# Reading a nanobody interface with an Actinoplanes acyl dehydratase

Target acyl dehydratase: MSLVREQKIELPDMIAYAGATWDWHKLHYDADYLRERGLDRPVVDGQVFGAYLAIALREWFGPDAVITALSFRFKSLVFAGETIRCVGTVVREEAGTVDVDLRVEVVEGGRIAVAPASATLTLP

Starting nanobody: QLQLVESGGGLVQAGGSMRLSCAASGTFDFFFAGWHRQAPGKQRELVAKIVDGEATVDDSVKGRFTISRDNTKNTVYLQMNSLKVEDTAVYYCAALTYRRRLRDYWGQGTQVTVSS

The predicted pose of the binder on its target:
């Protein structure tokens, strides 16, 4: 079973997340601050990938599946305008419990944004 | 708290070499590591950076400076060769790291003085 979900991350998405979490660090929006560091685009908040993975899991396993564990490690920067690809592999399915290995790839440049990552779900 | 400590600065003759080190307290993954310098009366400028493992140096030091990272020691290095008097500056290490949120950190700086 191929578990894949892609999403382009635009600046409005990043602003919505900053508002929801109240994380207004200048790395996420300030051009002068970024230029000083040799970065030319705002940096996506690494915590948002938990939300994107959760969305993907609910799309793949349905609205009645319950995510009982989710862990992930941020591995590389993602910039405004880039497309992420959430990828899942079912590694265990037993008695209504599913274990999923996960990763988040960045389509542009072919790098890994999040790895390792995993989730456990309970199915109805 | 993450702390960055620069070392290796000092006085060197023009044409000489020097290696700066930037050690981080604790074990952290760096997503950006960079060396900046500030000469007297000038603005601080980026000299070299590593972004997700890709090393880049400013054109003004290309061929002379190399940035590298030792992941086992959580340390970033700046190898400076063929030093010129114009390289005299305070050199600062900077890094972006992630635990819960991306945050940037700066070292206190180390003086490099190149004499003719």
């Amino acid at each position: 079973m191929s578990l894949v979900r892609e999403q382009k991350i635009e600046l409005p998405d990043m602003i919505a997340y900053a508002g929801a979490t109240w994380d207004w660090h200048k790395l996420h929006y300030d051009a002068d601050y970024l230029r000083e560091r040799g970065l030319d685009r705002p940096v996506v908040d690494g915590q948002v990938f938990g939300a994107y993975l959760a969305i993907a899991l609910r799309e793949w396993f349905g609205p009645d599946a319950v995510i009982t564990a989710l862990s992930f490690r941020f591995k590389s920067l993602v910039f405004a305008g880039e497309t992420i690809r959430c990828v899942g592999t079912v590694v265990r399915e037993e008695a209504g419990t599913v274990d999923v290995d996960l990763r988040v790839e960045v389509v542009e440049g072919g790098r890994i944004a999040v790895a390792p990552a995993s989730a456990t779900l309970t199915l109805p | 708290q993450l702390q960055l400590v620069e070392s290796g600065g000092g006085l060197v003759q023009a044409g000489g070499s020097m290696r700066l080190s930037c050690a981080a307290s604790g074990t952290f993954d760096f997503f950006f590591a960079g060396w900046h310098r500030q000469a007297p009366g000038k603005q601080r400028e980026l000299v070299a950076k590593i972004v997700d493992g890709e090393a880049t140096v400013d054109d003004s030091v290309k061929g002379r400076f190399t940035i590298s990272r030792d992941n086992t020691k959580n340390t970033v290095y700046l190898q400076m060769n063929s030093l010129k008097v114009e390289d005299t500056a305070v050199y600062y290490c900077a890094a972006l790291t992630y635990r819960r949120r991306l945050r940037d950190y700066w070292g206190q700086g180390t003086q490099v003085t190149v004499s003719s």

The target site combines hydrophobic side chains (Leu27, Phe74, Leu77) with charged ones (Asp23, Arg37, Arg73). The nanobody meets it mainly through its three binding loops, CDR1, CDR2 and CDR3. Residues are numbered sequentially along each chain, without an antibody numbering scheme.

All structures and binding changes here are computed, not measured. Each variant is compared with the parent, the best design so far, and every replacement is in the binder.

## Asp29Trp/Lys49Asp

Q: Is Asp29Trp/Lys49Asp predicted to bind worse than the parent?

A: Yes, far worse. In the parent, Asp29 forms a salt bridge with target Arg73, and Lys49 hydrogen-bonds to the backbone of target Gly38. Both replacements remove that chemistry, but the variant cannot be placed reliably, and neither can be blamed alone.

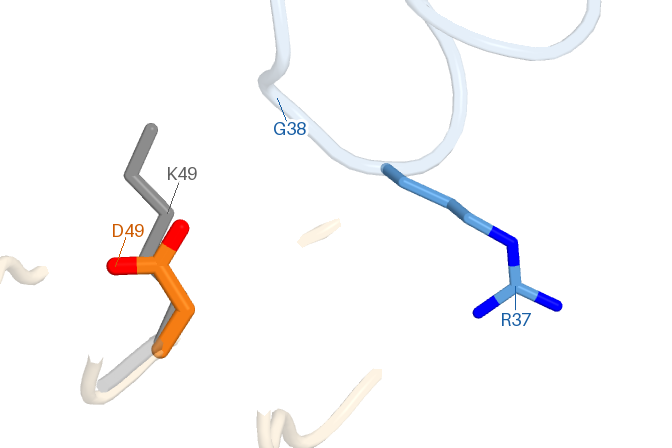
Lys49Asp is overlaid on the parent's pose, with the old side chain gray, the new one orange, and target Arg37 and Gly38 blue. The close-ups each come from a single predicted structure, whose polar contacts are dashed; the text follows the consensus of the predictions, so the two can differ.

## Asp52Tyr

Q: Is Asp52Tyr expected to strengthen binding?

A: No, it probably weakens it. Asp52 in CDR2 rests against target Ser76 and hydrogen-bonds to the backbone of target Leu77. Tyrosine may be too bulky here, though the variant's pose is uncertain.

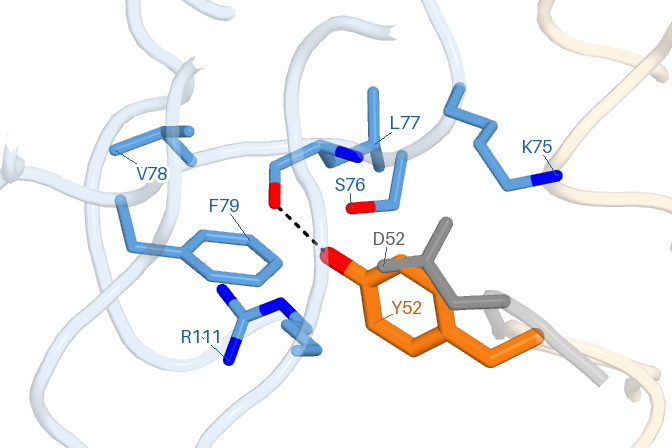
Asp52Tyr appears with target Ser76, Leu77 and Phe79.

## Phe31Lys/Tyr98Thr

Q: Does Phe31Lys/Tyr98Thr leave predicted binding intact?

A: No, it impairs it. Binder Phe31 lies along target residues Phe74 to Leu77, while binder Tyr98 meets target Gly46 and Phe74. Losing both rings plausibly costs hydrophobic packing, but no dependable pose emerges to confirm this.

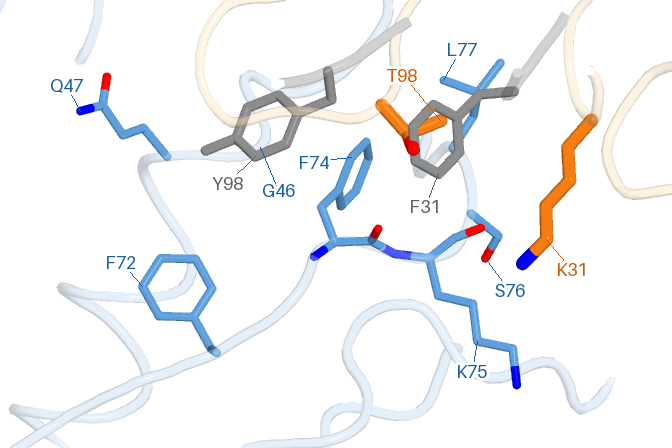
Phe31Lys/Tyr98Thr is overlaid on the parent's pose beside target Gly46, Phe74 and Leu77.

## Phe32Lys

Q: Would you expect Phe32Lys to help this binder engage the target?

A: No, it is predicted to hinder engagement. Phe32 in CDR1 leans on target Arg37. Lysine would bring like charges together, a possible explanation, although the variant's placement is unresolved.

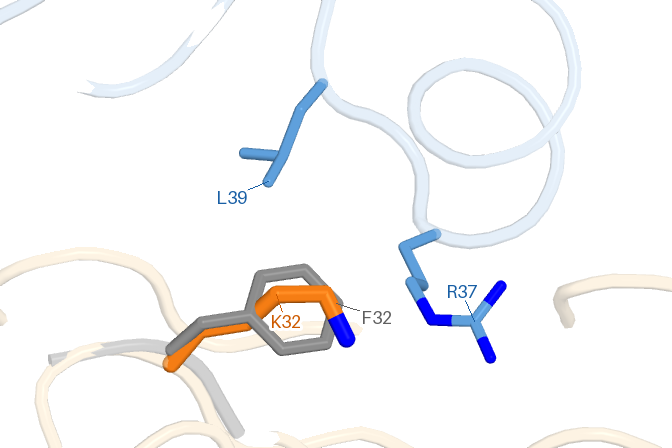
Phe32Lys is shown with target Arg37 and Leu39.

## Phe31Leu

Q: Is Phe31Leu predicted to bind worse than the parent?

A: No, they're comparable. Leucine touches the same target stretch, Phe74 to Leu77, suggesting that an aromatic ring is not essential here. The parent keeps Phe31.

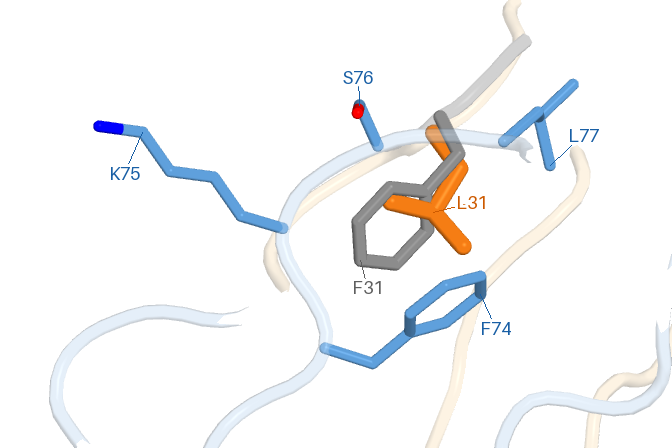
Phe31Leu faces target Phe74, Lys75, Ser76 and Leu77.

## Leu96Ile/Tyr98Asn

Q: Is Leu96Ile/Tyr98Asn likely to strengthen binding?

A: Yes, predicted binding improves, and this becomes the parent. In CDR3, Ile96 preserves leucine's contact with target Leu27, while the smaller Asn98 keeps target Phe74 but gives up Gly46. These contacts do not explain the gain, and neither replacement can take sole credit.

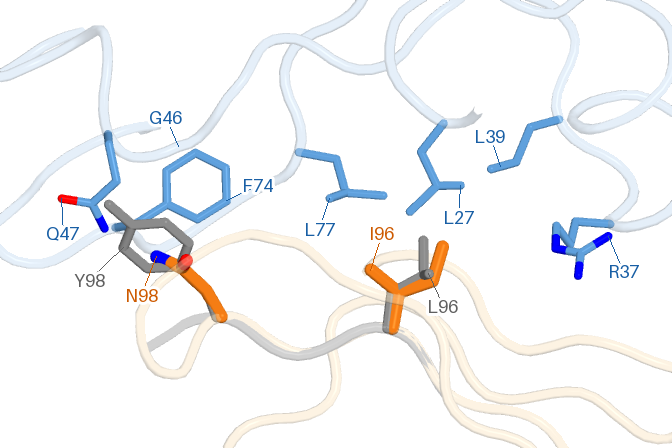
Leu96Ile/Tyr98Asn appears with target Leu27, Gly46 and Phe74.

## Leu102Val

Q: Does Leu102Val leave predicted binding intact?

A: Yes, and it improves it, so valine is carried forward. This CDR3 side chain moves from target Phe74 and Leu77 to His25 and Leu27. Binder Val51 gains target Leu39, and binder Phe31 trades most of its contacts for target Leu27. The shorter side chain may let the loops settle differently.

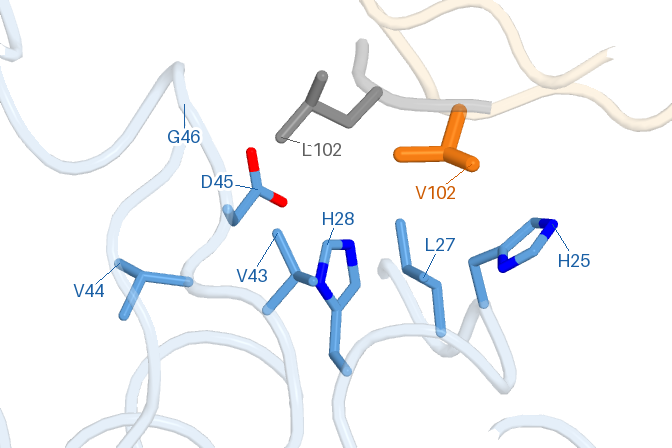
Leu102Val is shown with target His25, Leu27, His28 and Val43.

## Asp52Asn

Q: Would you expect Asp52Asn to help engagement?

A: Yes, it is predicted to help, and it joins the parent. Asparagine keeps the contacts with target Ser76 and Leu77, including the backbone hydrogen bond, and also reaches Arg111. A neutral amide may suit this backbone better than a carboxylate. Elsewhere, binder Phe31 regains target Phe74 to Ser76, while binder Val102 leaves target His25 and Leu27.

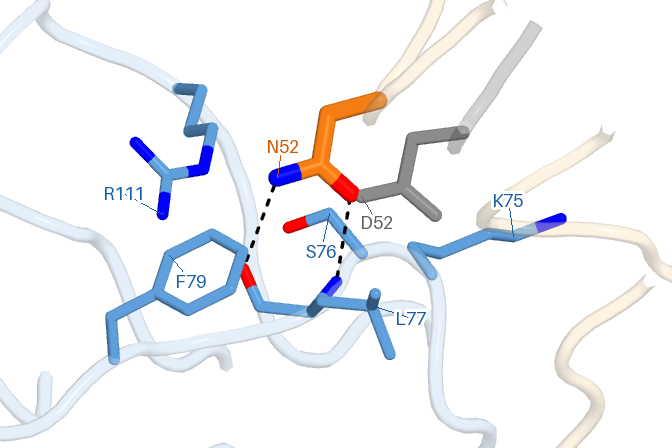
Asp52Asn appears with target Ser76, Leu77 and Arg111.

## Arg103Tyr

Q: Is Arg103Tyr predicted to bind worse than the parent?

A: Yes, worse. Arg103 in CDR3 forms a salt bridge with target Asp23 and rests on target His25. Tyrosine makes no lasting contact, so arginine's charge and reach probably matter.

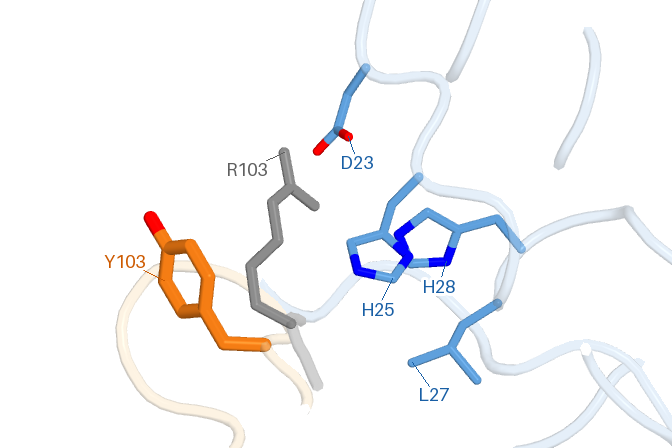
Arg103Tyr is shown with target Asp23 and His25.

## Asn98Tyr/Arg99Tyr

Q: Is Asn98Tyr/Arg99Tyr expected to strengthen binding?

A: No, it is probably neutral, and the parent stands. Binder Tyr98 keeps target Phe74 and adds hydrogen bonds to target Asp45 and the Gly46 backbone. Position 99 only grazes target Gln47 either way. Binder Arg44 gains a salt bridge to target Glu36, but binder Arg103 loses its bridge to Asp23, so gains and losses may cancel.

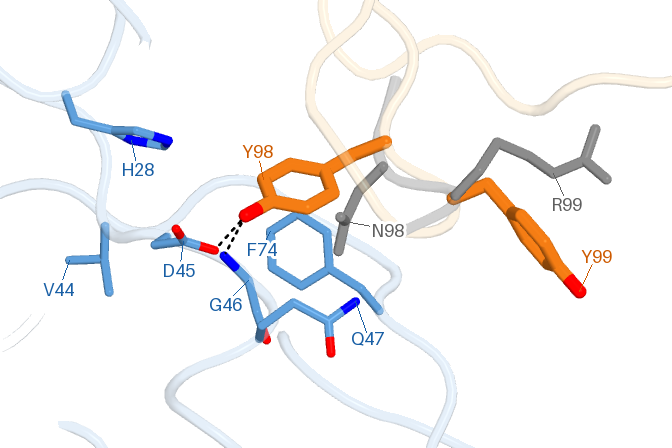
Asn98Tyr/Arg99Tyr appears with target Asp45, Gly46, Gln47 and Phe74.

## Phe31Ile

Q: Does Phe31Ile leave predicted binding intact?

A: No, it impairs it. Isoleucine holds target Phe74, Ser76 and Leu77 but misses Lys75, and the backbone of binder Arg100 loses a hydrogen bond to target Gln47. Since an earlier parent tolerates leucine, branching close to the backbone may be the problem.

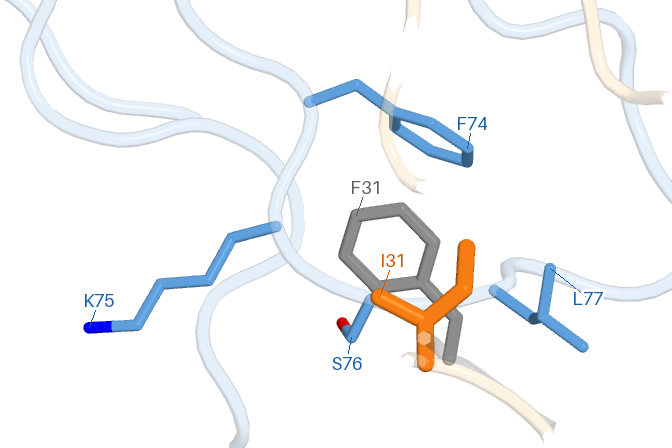
Phe31Ile faces target Phe74, Lys75, Ser76 and Leu77.

## Phe32Tyr

Q: Would you expect Phe32Tyr to help engagement?

A: Yes, modelled engagement improves, making this the new parent. The ring still sits against target Arg37 and Leu39, and tyrosine adds a hydrogen bond to the Arg37 backbone. That seems to outweigh the bond lost between binder Lys49 and target Gly38.

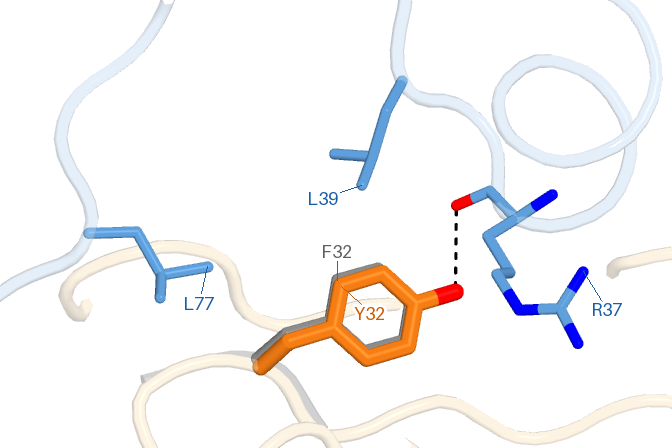
Phe32Tyr is shown with target Arg37, Leu39 and Leu77.

## Arg101Lys

Q: Is Arg101Lys predicted to bind worse than the parent?

A: No, they're comparable, and arginine stays. Binder Arg101 forms a salt bridge with target Asp23, whereas lysine only brushes target Asp23 and Gln47. This bridge appears dispensable, at least while the positive charge remains.

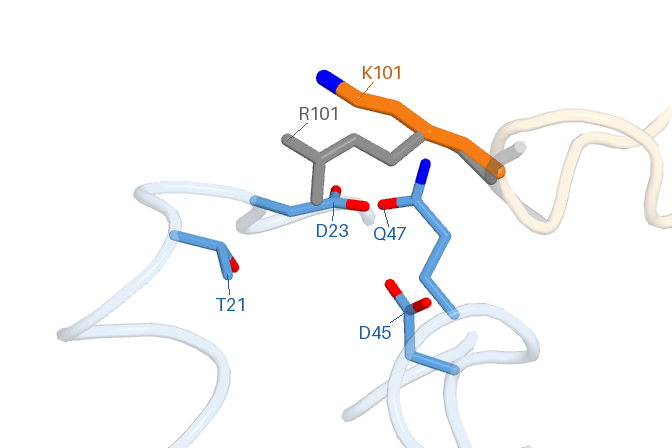
Arg101Lys appears with target Asp23 and Gln47.

## Val51Gly

Q: Is Val51Gly expected to strengthen binding?

A: No, it probably weakens it greatly. Val51 in CDR2 nestles against target Leu39 and Phe79, which glycine has no side chain to reach. Binder Tyr32 also leaves target Arg37 for Leu77 and Phe79, perhaps shifting toward the vacated space.

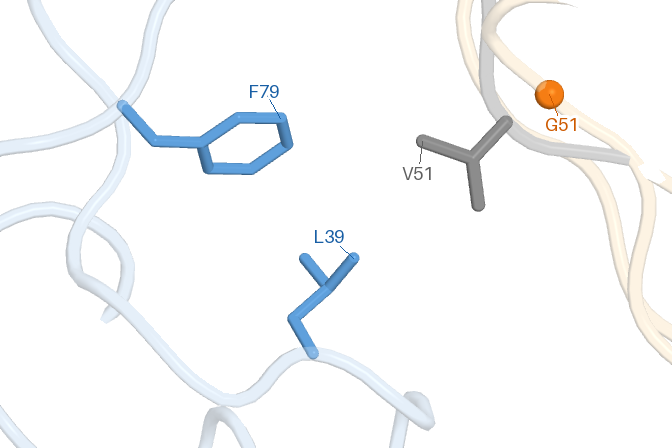
Val51Gly is shown with target Leu39 and Phe79.

## Asn52Gly/Arg103Ser

Q: Does Asn52Gly/Arg103Ser leave predicted binding intact?

A: No, it impairs it severely. Position 52 lets go of target Ser76 and Leu77, and position 103 of target Asp23 and His25. Losing a hydrogen bond and a salt bridge together probably explains the drop, though their shares cannot be separated.

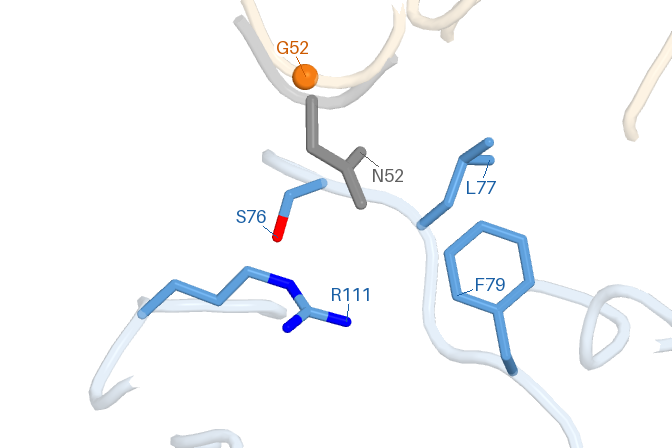
Asn52Gly appears with target Ser76, Leu77 and Phe79.

## Asn52Ser

Q: Would you expect Asn52Ser to help engagement?

A: No, it is predicted to hinder it. Serine merely skims target Leu77 and Arg111, giving up asparagine's packing and backbone hydrogen bond. Although polar, it is probably too short.

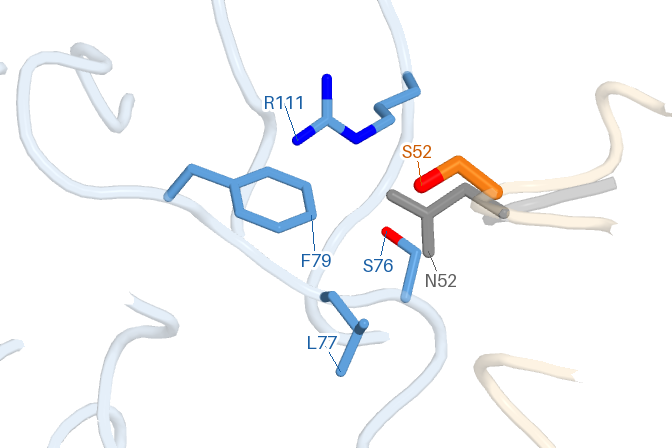
Asn52Ser is shown with target Ser76, Leu77 and Arg111.

## Asp29Pro

Q: Is Asp29Pro predicted to bind worse than the parent?

A: No, they're comparable, and the parent is unchanged. Proline drops the salt bridge to target Arg73 and forms nothing stable in its place, suggesting that this bridge contributes little.

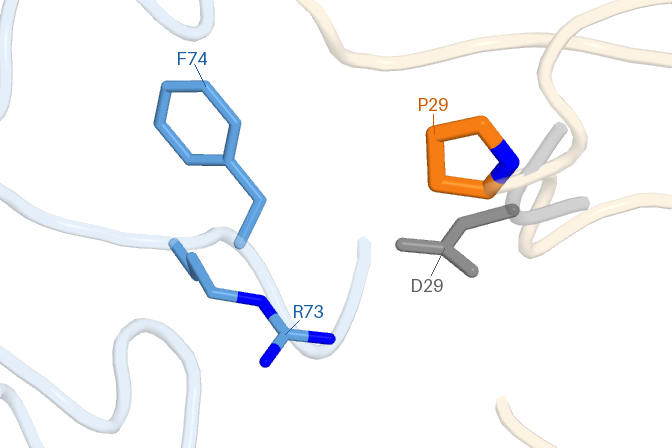
Asp29Pro appears with target Arg73 and Phe74.

## The resulting design

The best design carries Phe32Tyr/Asp52Asn/Leu96Ile/Tyr98Asn/Leu102Val. It is predicted to bind far better than the starting nanobody, and its interface is modelled with confidence.

Final sequence: QLQLVESGGGLVQAGGSMRLSCAASGTFDFFYAGWHRQAPGKQRELVAKIVNGEATVDDSVKGRFTISRDNTKNTVYLQMNSLKVEDTAVYYCAAITNRRRVRDYWGQGTQVTVSS

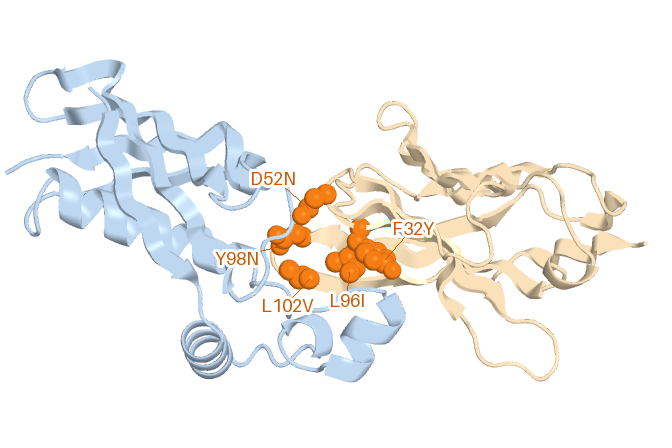
The whole complex shows the target in pale blue and the binder in pale orange, with side chains that differ from the start as orange spheres.

## What this target wants from a binder

In CDR1, the predictions favor phenylalanine or leucine at position 31, lying along target Phe74 to Leu77. At 32 they favor tyrosine, which both covers target Arg37 and bonds to its backbone.

In CDR2, they favor a hydrophobic valine at 51 against target Leu39 and Phe79. Position 52 does best with asparagine, which is neutral and long enough to bond to the backbone of target Leu77.

In CDR3, they favor a compact valine at 102, which ends up among target Leu27, His28, Val43 and Asp45, and arginine at 103, paired with target Asp23. Binder Ile96 and Asn98 are favored as a pair. Binder Asp104 links target His25, Tyr33 and Arg37, though no variant tests its importance.

The predictions argue against isoleucine at binder position 31, lysine at 32, glycine at 51, bulky or very short side chains at 52, and uncharged ones at 103. Positions 29 and 101 can each give up a salt bridge at little computed cost, so seeing a contact in a structure does not establish that the interface depends on it.